# Substitutions in a nanobody designed against an IclR family regulator

The target is an IclR family transcriptional regulator from Halobacteria.

Target sequence: MANRAKNPVKTTTTTFTIVEALKELDSCGVTELANHLQLPKSTVHNYLSTLEQEEYVKKEGNTYSVGIRFLELGAYARDCMQIYDIAKTEVDRLADETRELANLMIEEHGHGVYIHQAKGEQAVQVDSYVGTRVDLHATALGKSILAHLPEDRIDTIVDNHGLPQCTERTVSTREELENELELVRKRGYATDDEERLKGLRCVAAPIQTSDGRVLGAVSASGPVNRMQEEYFENELPNRVLETVNVIELNVTYS

Starting nanobody, numbered sequentially along the chain: EVQLVESGGGLVQPGGSLTLSCAASGFTISTYYMAWYRQAPGKKRELVAFIRPDGSPVYMDSVKGRFTISRDNAKNSVYLQMNSLRAEDTAVYYCAAYDITERKLSWGQGTLVTVSS

In silico complex, binder last:
């Protein structure tokens, strides 16, 4: 956690716990949700009925699910980011040109958050979607961002979130992470060699301002069998770096 | 000493045309992204168009179809052909060189374009 509330409001915490559980369970009834959360049925019912009243949860028969009203808040937050407007067209172009999956990620609260995803003609199907939050160290996108954060911020993120392994290849120690980030700083881009998902490779590069702040990162991803040798080592990194440079030309001057 | 010197600004009527030039000295533009930015009174400087080392141009939506950026590496110069000018195109126009390797912009002094009846 980035900061702890001095006086946390329990009803607020429980509200979001319930909403997150509805997402995790992909809709459910009161009894299932109460059992999952180890809360009384009457308590869960009161929260769900209040969330339904506020139009953040919808009810169909006896099942509840996350309501679409959250999208308005998410879209507002995303649209306030200058980087989103500038970068989305260039990420779309990268996906078209490579015919692969292209992503735009930002960092918030020590997590990588996908804010745009574009699918080229042959893009793989992945579990991530706009709004998905991931550990920074486990992805090329996240490593691109981490490499250009202040050292004390990197330390705080690692202290708060650890370095959980997604695969056998995931960076799992601070020493390994620092070595990897130094390589990223030196060459200007990061790679993900099956570190988040087996069978998937990614190349990513940071979007930086002229004063060196990192705003986010762009990636291209594909299956290992298309991400080989010269393509993975040279061609794809060059395309990703060019995409980032176009975005940087737009943002450096705002 | 790296220098970019813009020229060709002036007063023009709506619907008119103008060609801006940018002469570079102290470096060669051949490996640089070359760009035009503009700054209207009271507003932030904004990207207008840029041209990659390979000659491929990119235009912001506000000028697409009306402006054409070009480079002449032999003359170490960049141009912006502005057609169908509108009052909202009134601004100081700046040439910029982007060093892709160092992620660094170098700026010209600017040239004023006024579009007015």
């Amino acid at each position: 956690m980035a900061n702890r509330a001095k006086n946390p409001v329990k009803t607020t915490t429980t509200t979001f716990t319930i909403v997150e559980a509805l997402k995790e369970l992909d809709s459910c009834g009161v009894t299932e949700l109460a059992n999952h959360l180890q809360l009384p049925k009457s308590t869960v019912h009161n929260y769900l009925s209040t969330l339904e009243q506020e139009e953040y949860v919808k009810k169909e028969g006896n099942t509840y699910s996350v309501g679409i009203r959250f999208l308005e808040l998410g879209a507002y937050a995303r649209d306030c980011m200058q980087i989103y407007d500038i970068a989305k067209t260039e990420v779309d172009r990268l996906a078209d040109e490579t015919r692969e999956l292209a992503n735009l990620m930002i960092e918030e609260h020590g997590h990588g958050v996908y804010i745009h995803q574009a699918k080229g003609e042959q893009a793989v199907q992945v579990d991530s979607y706009v709004g998905t939050r991931v550990d920074l160290h486990a992805t090329a996108l996240g490593k691109s961002i981490l490499a250009h954060l202040p050292e004390d911020r990197i330390d705080t993120i690692v202290d708060n979130h650890g370095l959980p392994q997604c695969t056998e290849r995931t960076v799992s120690t601070r020493e390994e992470l620092e070595n990897e980030l130094e390589l990223v700083r030196k060459r200007g881009y990061a790679t993900d060699d099956e570190e988040r998902l087996k069978g998937l490779r990614c190349v990513a590069a940071p979007i930086q301002t002229s004063d060196g702040r990192v705003l986010g990162a762009v990636s291209a991803s594909g299956p290992v069998n298309r991400m080989q040798e010269e393509y993975f080592e040279n061609e794809l990194p060059n395309r990703v770096l060019e995409t980032v440079n176009v975005i940087e030309l737009n943002v450096t001057y705002s | 000493e790296v220098q970019l010197v813009e020229s060709g600004g002036g007063l023009v009527q709506p619907g008119g045309s103008l060609t801006l030039s940018c002469a570079a000295s102290g470096f060669t533009i051949s490996t640089y992204y070359m760009a035009w930015y503009r700054q209207a009174p009271g507003k932030k400087r904004e990207l207008v168009a840029f041209i990659r080392p390979d000659g491929s141009p990119v235009y912001m939506d506000s000028v697409k179809g009306r402006f054409t950026i070009s480079r002449d590496n032999a003359k170490n110069s960049v141009y912006l052909q502005m057609n169908s000018l509108r009052a909202e195109d009134t601004a100081v126009y700046y040439c910029a060189a982007y060093d892709i390797t160092e992620r660094k912009l170098s700026w010209g002094q600017g040239t004023l374009v006024t579009v007015s009846s």

All structures and binding outcomes described here are computed predictions, not measurements.

## CDR2 and CDR3 along the target's C-terminal region

Step 1 combines R52->Q in CDR2 with L105->Y in CDR3. Binder R52 lies near the like-charged target R93, and L105 rests against target T252. With both substitutions in place, predicted binding falls, and the starting design is kept. The variant has no reliable modelled pose, so contacts cannot explain the loss.

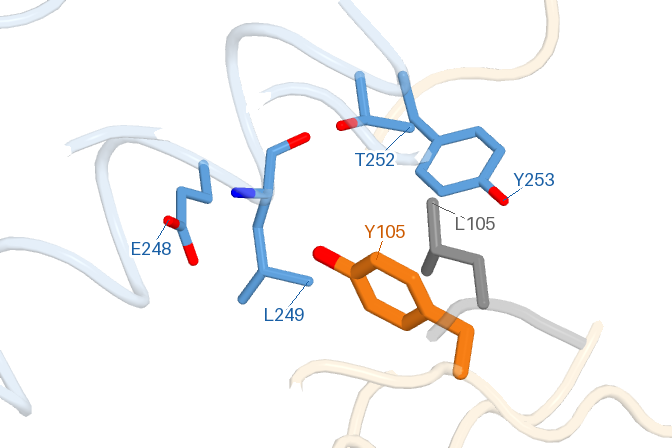
L105->Y beside target E248, L249, T252 and Y253, with the old side chain gray, the new one orange and target residues blue. In every panel, a dashed line is a polar contact in that particular model; some don't hold up in repeat predictions, and the text doesn't count them.

Step 2 makes Y98->R in CDR3, where the tyrosine touches target N245 and L249 and hydrogen-bonds to E248. After this substitution, the binder is predicted to gain affinity, and it becomes the best design so far. R98 lies against all three helix residues, hydrogen-bonding to N245 and forming a salt bridge with E248. Its long side chain probably preserves the packing while adding a complementary charge.

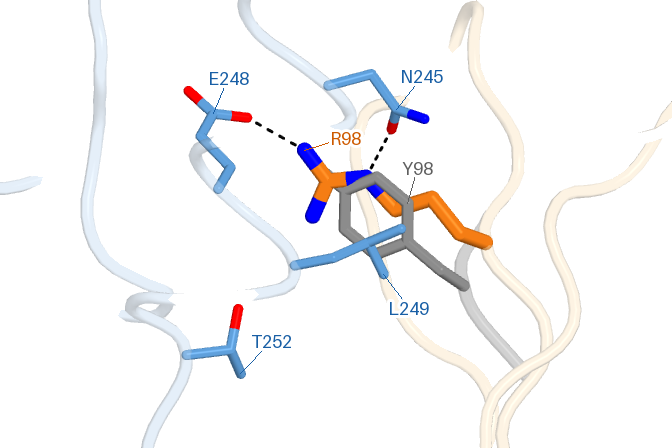
Y98->R beside target N245, E248, L249 and T252.

Step 3 pairs F50->Y in CDR2 with R98->P. F50 covers target V246 and L249, while R98 engages target N245, E248 and L249. The pair is predicted to bind far more loosely than the best design so far and is dropped. No dependable pose emerges. Proline may distort CDR3, and the added hydroxyl may suit a nonpolar patch poorly, but the effects are not separated.

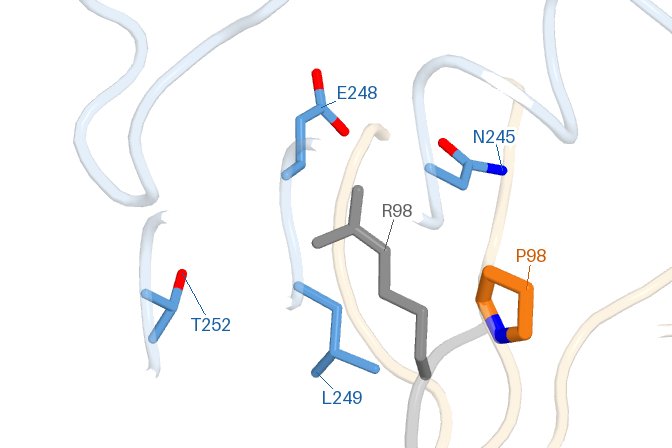
R98->P near target N245, E248 and L249.

Step 4 introduces R52->Y and R98->Q. In the current model, R52 forms a salt bridge with target E90 while staying near target R93, and R98 pairs with target E248. This variant's computed binding greatly underperforms the best design so far, so both arginines stay. Its placement is uncertain; plausibly, two salt bridges are surrendered without adequate replacement.

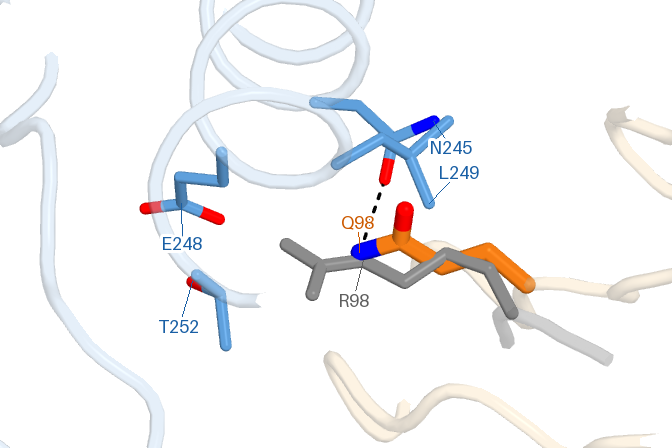
R98->Q with target N245, E248 and L249.

Step 5 alters the binder by Y33->S in CDR1 and R98->S. Y33 lies across target N245, V246 and L249, and R98 shares N245 and L249 besides pairing with target E248. The modelled grip is thereby greatly loosened, and neither serine is kept. No pose can be trusted, though serines are probably too short to cover this face of the helix.

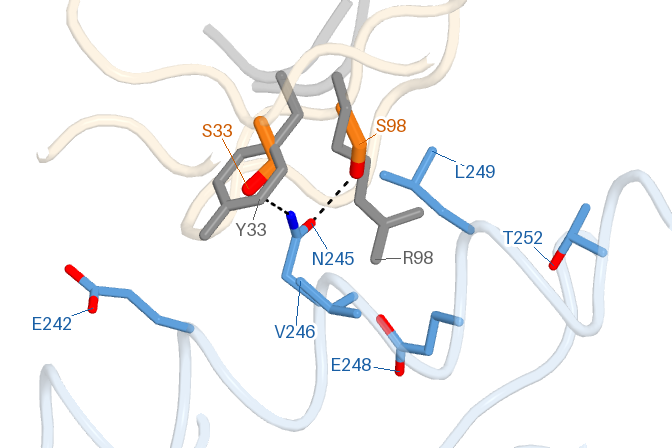
R98->S and Y33->S facing target N245, V246, E248 and L249.

Step 6 combines R52->V with I100->L in CDR3. R52 pairs with target E90, and I100 touches target E242 and N245. Predicted affinity after these substitutions is reduced, and the pair is set aside. Valine cannot form the salt bridge, but without a credible pose the contribution of each change is unclear.

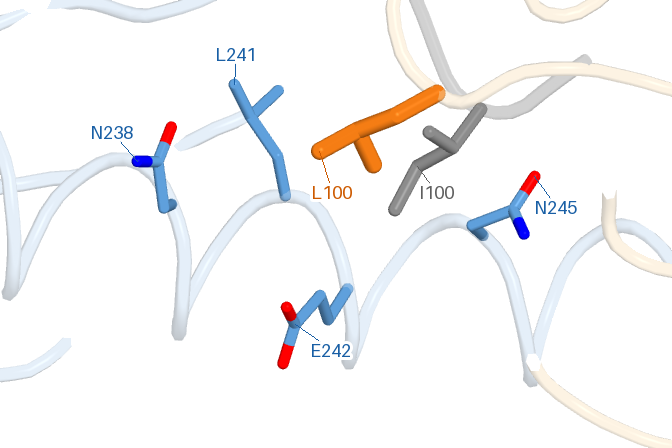
I100->L near target L241, E242 and N245.

## The CDR loops around target E242, V246 and E90

Step 7 makes Y33->N and R52->Y, replacing the ring over target N245, V246 and L249 and the partner of target E90. With these in place, predicted binding falls steeply, and the step 2 design stands. The model finds no settled arrangement. A small polar asparagine may cover the target's valine and leucine poorly, although its effect is not isolated.

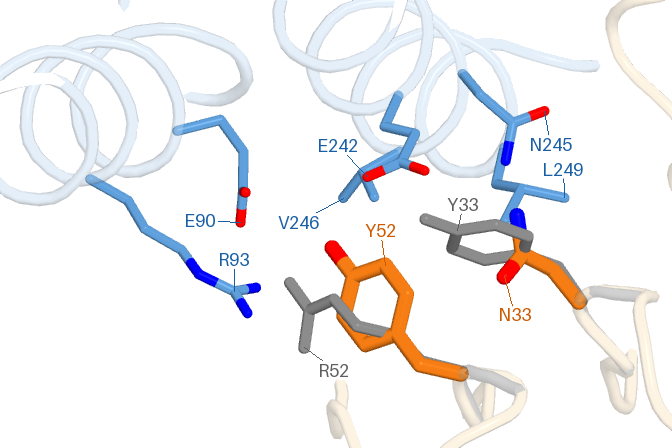
Y33->N and R52->Y laid onto the earlier design's pose, with target E90, R93, N245, V246 and L249.

Step 8 makes R52->Q alone, removing the positive charge near target E90 and R93. After this substitution, the binder is expected to lose affinity relative to the best design so far, and R52 remains. No reliable contacts are available. The result suggests that relief from repulsion by R93 does not repay the lost salt bridge when the replacement offers little else.

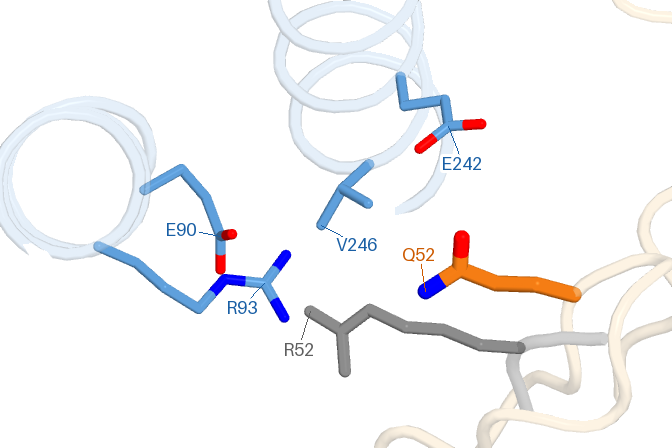
R52->Q beside target E90, R93, E242 and V246.

Step 9 brings in Y33->L and I100->M. Y33 contacts target N245, V246 and L249, and I100 contacts target E242 and N245. The variant is predicted to bind more tightly than the best design so far, and both substitutions are carried forward. Each new residue keeps its predecessor's partners, and the M100 backbone adds a hydrogen bond to N245. Elsewhere, binder R52 gains a salt bridge with target E242, and framework W107 meets target Y253. Flexible aliphatic side chains may fit the helix more closely, though neither can be credited alone.

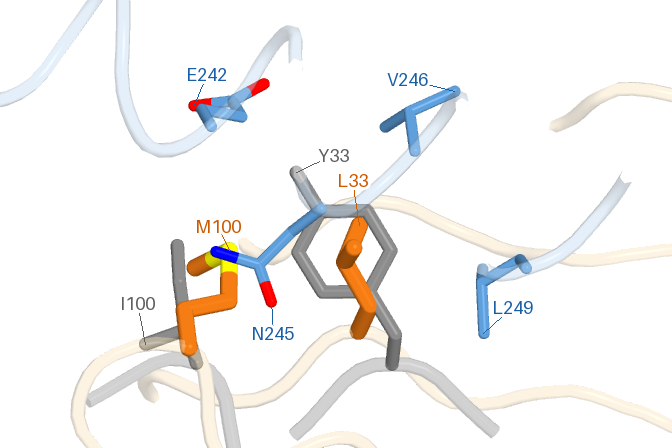
Y33->L and I100->M against target E242, N245, V246 and L249.

## CDR3 near target P206, E248 and Y253

Step 10 makes R103->G and L105->F, both in CDR3. R103 hydrogen-bonds to the backbone of target P206 and forms a salt bridge with target E248; L105 touches target L249 and Y253. The variant's predicted binding falls far short of the best design so far, and it is discarded. The binder shifts, with G103 only grazing target T209 and S210, and F105 retaining only L249. Framework Y37 gains packing against L249, but R98 loses it, and the bonds that R52 and M100 gained in step 9 disappear. Removing the arginine may release an anchor for the loop, while the larger ring could also contribute.

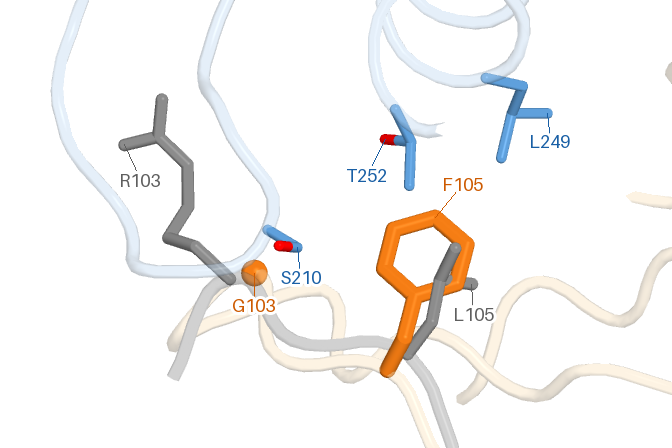
R103->G and L105->F with target S210, L249 and T252, the old binder laid onto the new pose.

Step 11 alters the binder by L33->Y and R103->P. L33 sits against target N245, V246 and L249, and R103 links target P206 and E248. The predicted hold on the target is thereby much weakened, leaving the step 9 design in place. There is no trustworthy pose to inspect. Proline cannot supply the arginine's charge and may strain CDR3, but the restored tyrosine could share responsibility.

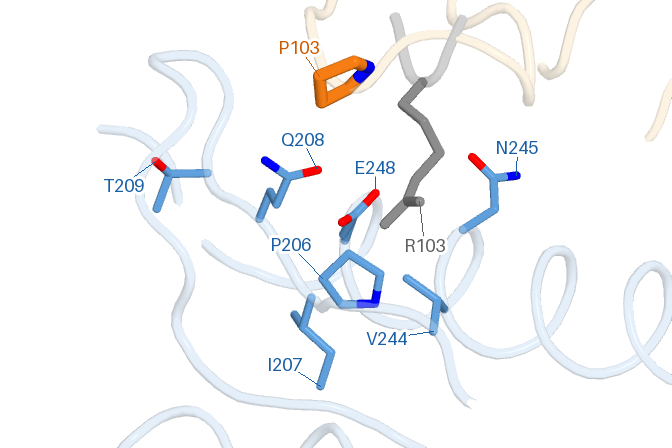
R103->P among target P206, Q208, T209 and E248.

## CDR2 and CDR3 around target E242 and E248

Step 12 combines R52->Y with R98->I. R52 forms salt bridges with target E90 and E242 but presses against the like-charged R93. R98 hydrogen-bonds to target N245, pairs with E248 and touches L249. Predicted affinity after the two substitutions is improved, and this becomes the best design so far.

The binder repositions. Y52 lies against target E242 and N245 and hydrogen-bonds to the latter, while I98 touches target L249. Binder V58 now reaches target E242, framework M60 meets target V246, and framework D61 forms a salt bridge with target R93. In exchange, binder L33 leaves N245 and V246, and M100 leaves E242. The new arrangement probably compensates for the lost salt bridges, partly by giving R93 an acidic partner. R52->Y also appears in the unfavorable steps 4 and 7, so its value seems to depend on the accompanying residues.

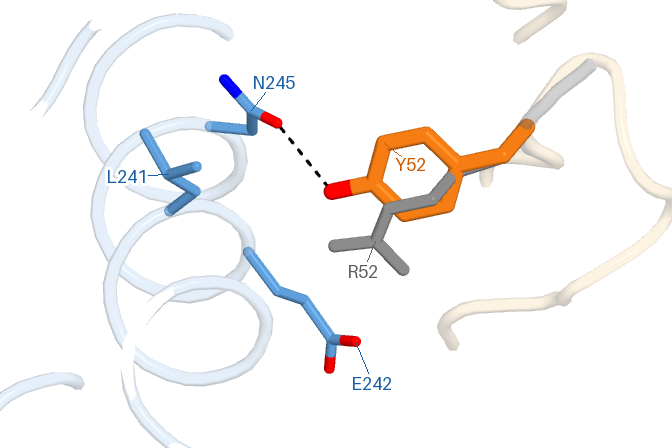
R52->Y with target L241, E242 and N245, the old binder laid onto the new pose.

Step 13 makes Y52->R alone, replacing the tyrosine that contacts target E242 and N245. With arginine in place, computed binding drops sharply, and Y52 is retained. In a shifted pose, R52 forms salt bridges with target E97 and E242 but approaches target R239. Binder L33, Y37 and L47 all lose interactions with target L249, while new contacts appear with target E242, N250 and S254. This single change supports tyrosine when I98 is present, and suggests that added salt bridges do not offset a disrupted fit around L249.

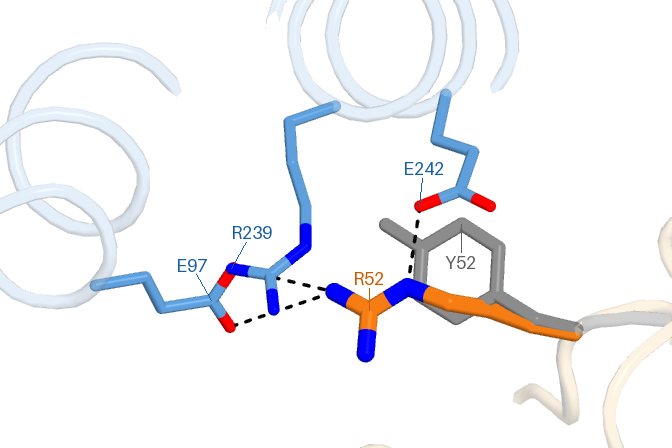
Y52->R with target E97, R239 and E242, the old binder superimposed on the new pose.

Step 14 pairs Y52->K with R103->S. Y52 contacts target E242 and N245. R103 now lies against target Q208 and S210, hydrogen-bonds to the backbones of Q208 and T209, and pairs with E248; its own backbone bonds to target Y253. After these substitutions, the binder shows a large predicted loss in affinity, and neither is adopted. The pose is unresolved, but serine is probably too short to span that network, and lysine lacks the tyrosine's flat surface.

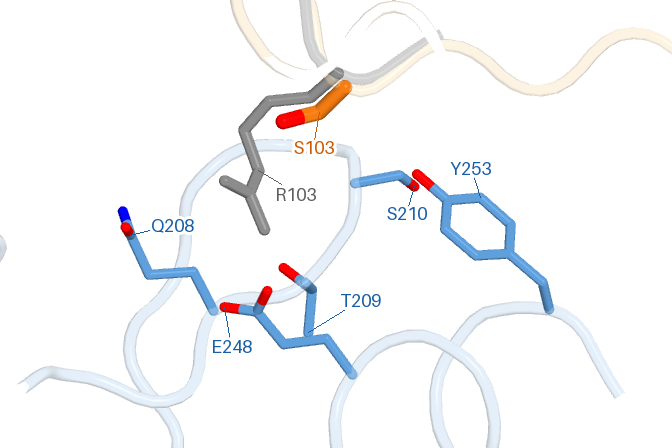
R103->S laid onto the earlier design's pose, with target Q208, T209, S210, E248 and Y253.

Step 15 makes Y52->R and V58->G in CDR2. Both original residues touch target E242, and Y52 also bonds to target N245. The pair is predicted to bind much more loosely than the best design so far and is not kept. The binder moves, and R52 pairs with target E90 and E242 while crowding R93. G58 makes no lasting contact. Binder L33 and M100 regain their earlier helix contacts, but M60 loses target V246 and D61 loses target R93. The arginine may disfavor the step 12 arrangement; since it is already costly alone, the effect of glycine remains uncertain.

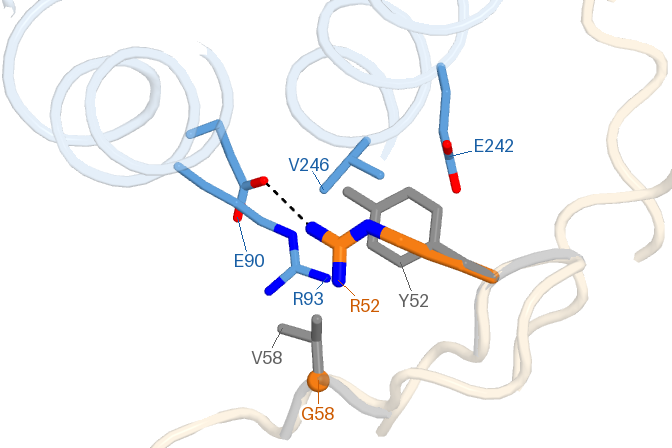
Y52->R and V58->G with target E90, R93, E242 and V246, the old binder laid onto the new pose.

Step 16 introduces Y52->S and R103->W. Y52 rests on target E242 and N245, while R103 connects target Q208, T209 and S210 with E248 and Y253. This variant's modelled binding substantially underperforms the best design so far, and it is dropped. In an altered pose, S52 finds no stable partner. W103 lies against target E248, L249 and Y253 and keeps the backbone bond to Y253, but lacks the salt bridge and the bonds to Q208 and T209. Its aromatic packing apparently cannot replace what the two positions lose.

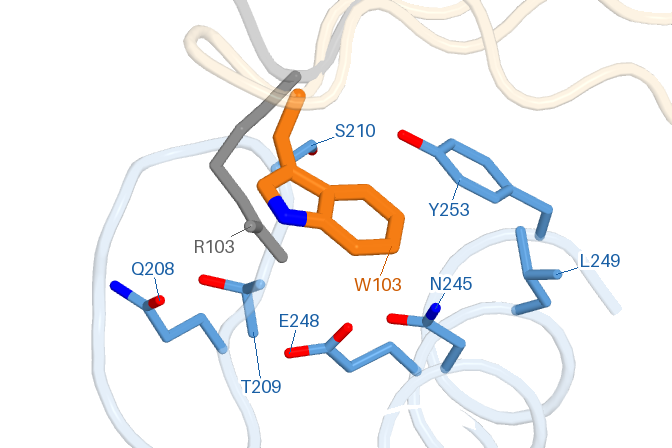
R103->W among target Q208, T209, S210, E248, L249 and Y253.

## The whole interface

The best design overall comes from step 12 and carries Y33->L, R52->Y, Y98->I and I100->M relative to the start. It is predicted to bind far better than the starting nanobody, with moderate confidence in the modelled interface.

Final sequence: EVQLVESGGGLVQPGGSLTLSCAASGFTISTYLMAWYRQAPGKKRELVAFIYPDGSPVYMDSVKGRFTISRDNAKNSVYLQMNSLRAEDTAVYYCAAIDMTERKLSWGQGTLVTVSS

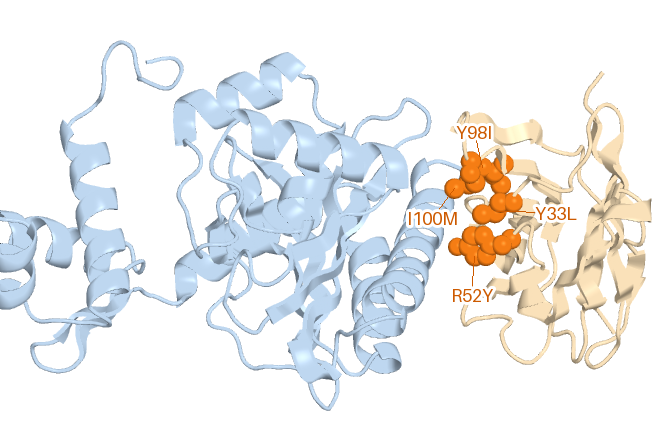
The final complex, with the target pale blue, the binder pale orange and side chains that differ from the start as orange spheres.

The predictions favor a binder that surrounds target L249 with nonpolar side chains, here L33, L47, F50 and I98, while Y37 hydrogen-bonds to its backbone. Binder F50 and M60 cover target V246, and L105 meets target Y253. Alongside I98, tyrosine is favored at binder position 52, where it offers both packing and a hydrogen bond to the helix. In that pose, binder V58 touches target E242 and the acidic D61 pairs with target R93. Arginine appears preferred at binder position 103, reaching both target E248 and the backbone of Q208 and T209; every variant lacking it fares far worse, although each carries a second substitution.

The predictions disfavor the combinations that put proline in CDR3, small polar residues at binder position 33, or serine or glutamine at 98. Positions 52 and 98 are best chosen together: two arginines are workable in the models, tyrosine with isoleucine ranks higher, and arginine at 52 with isoleucine at 98 is a pairing to avoid.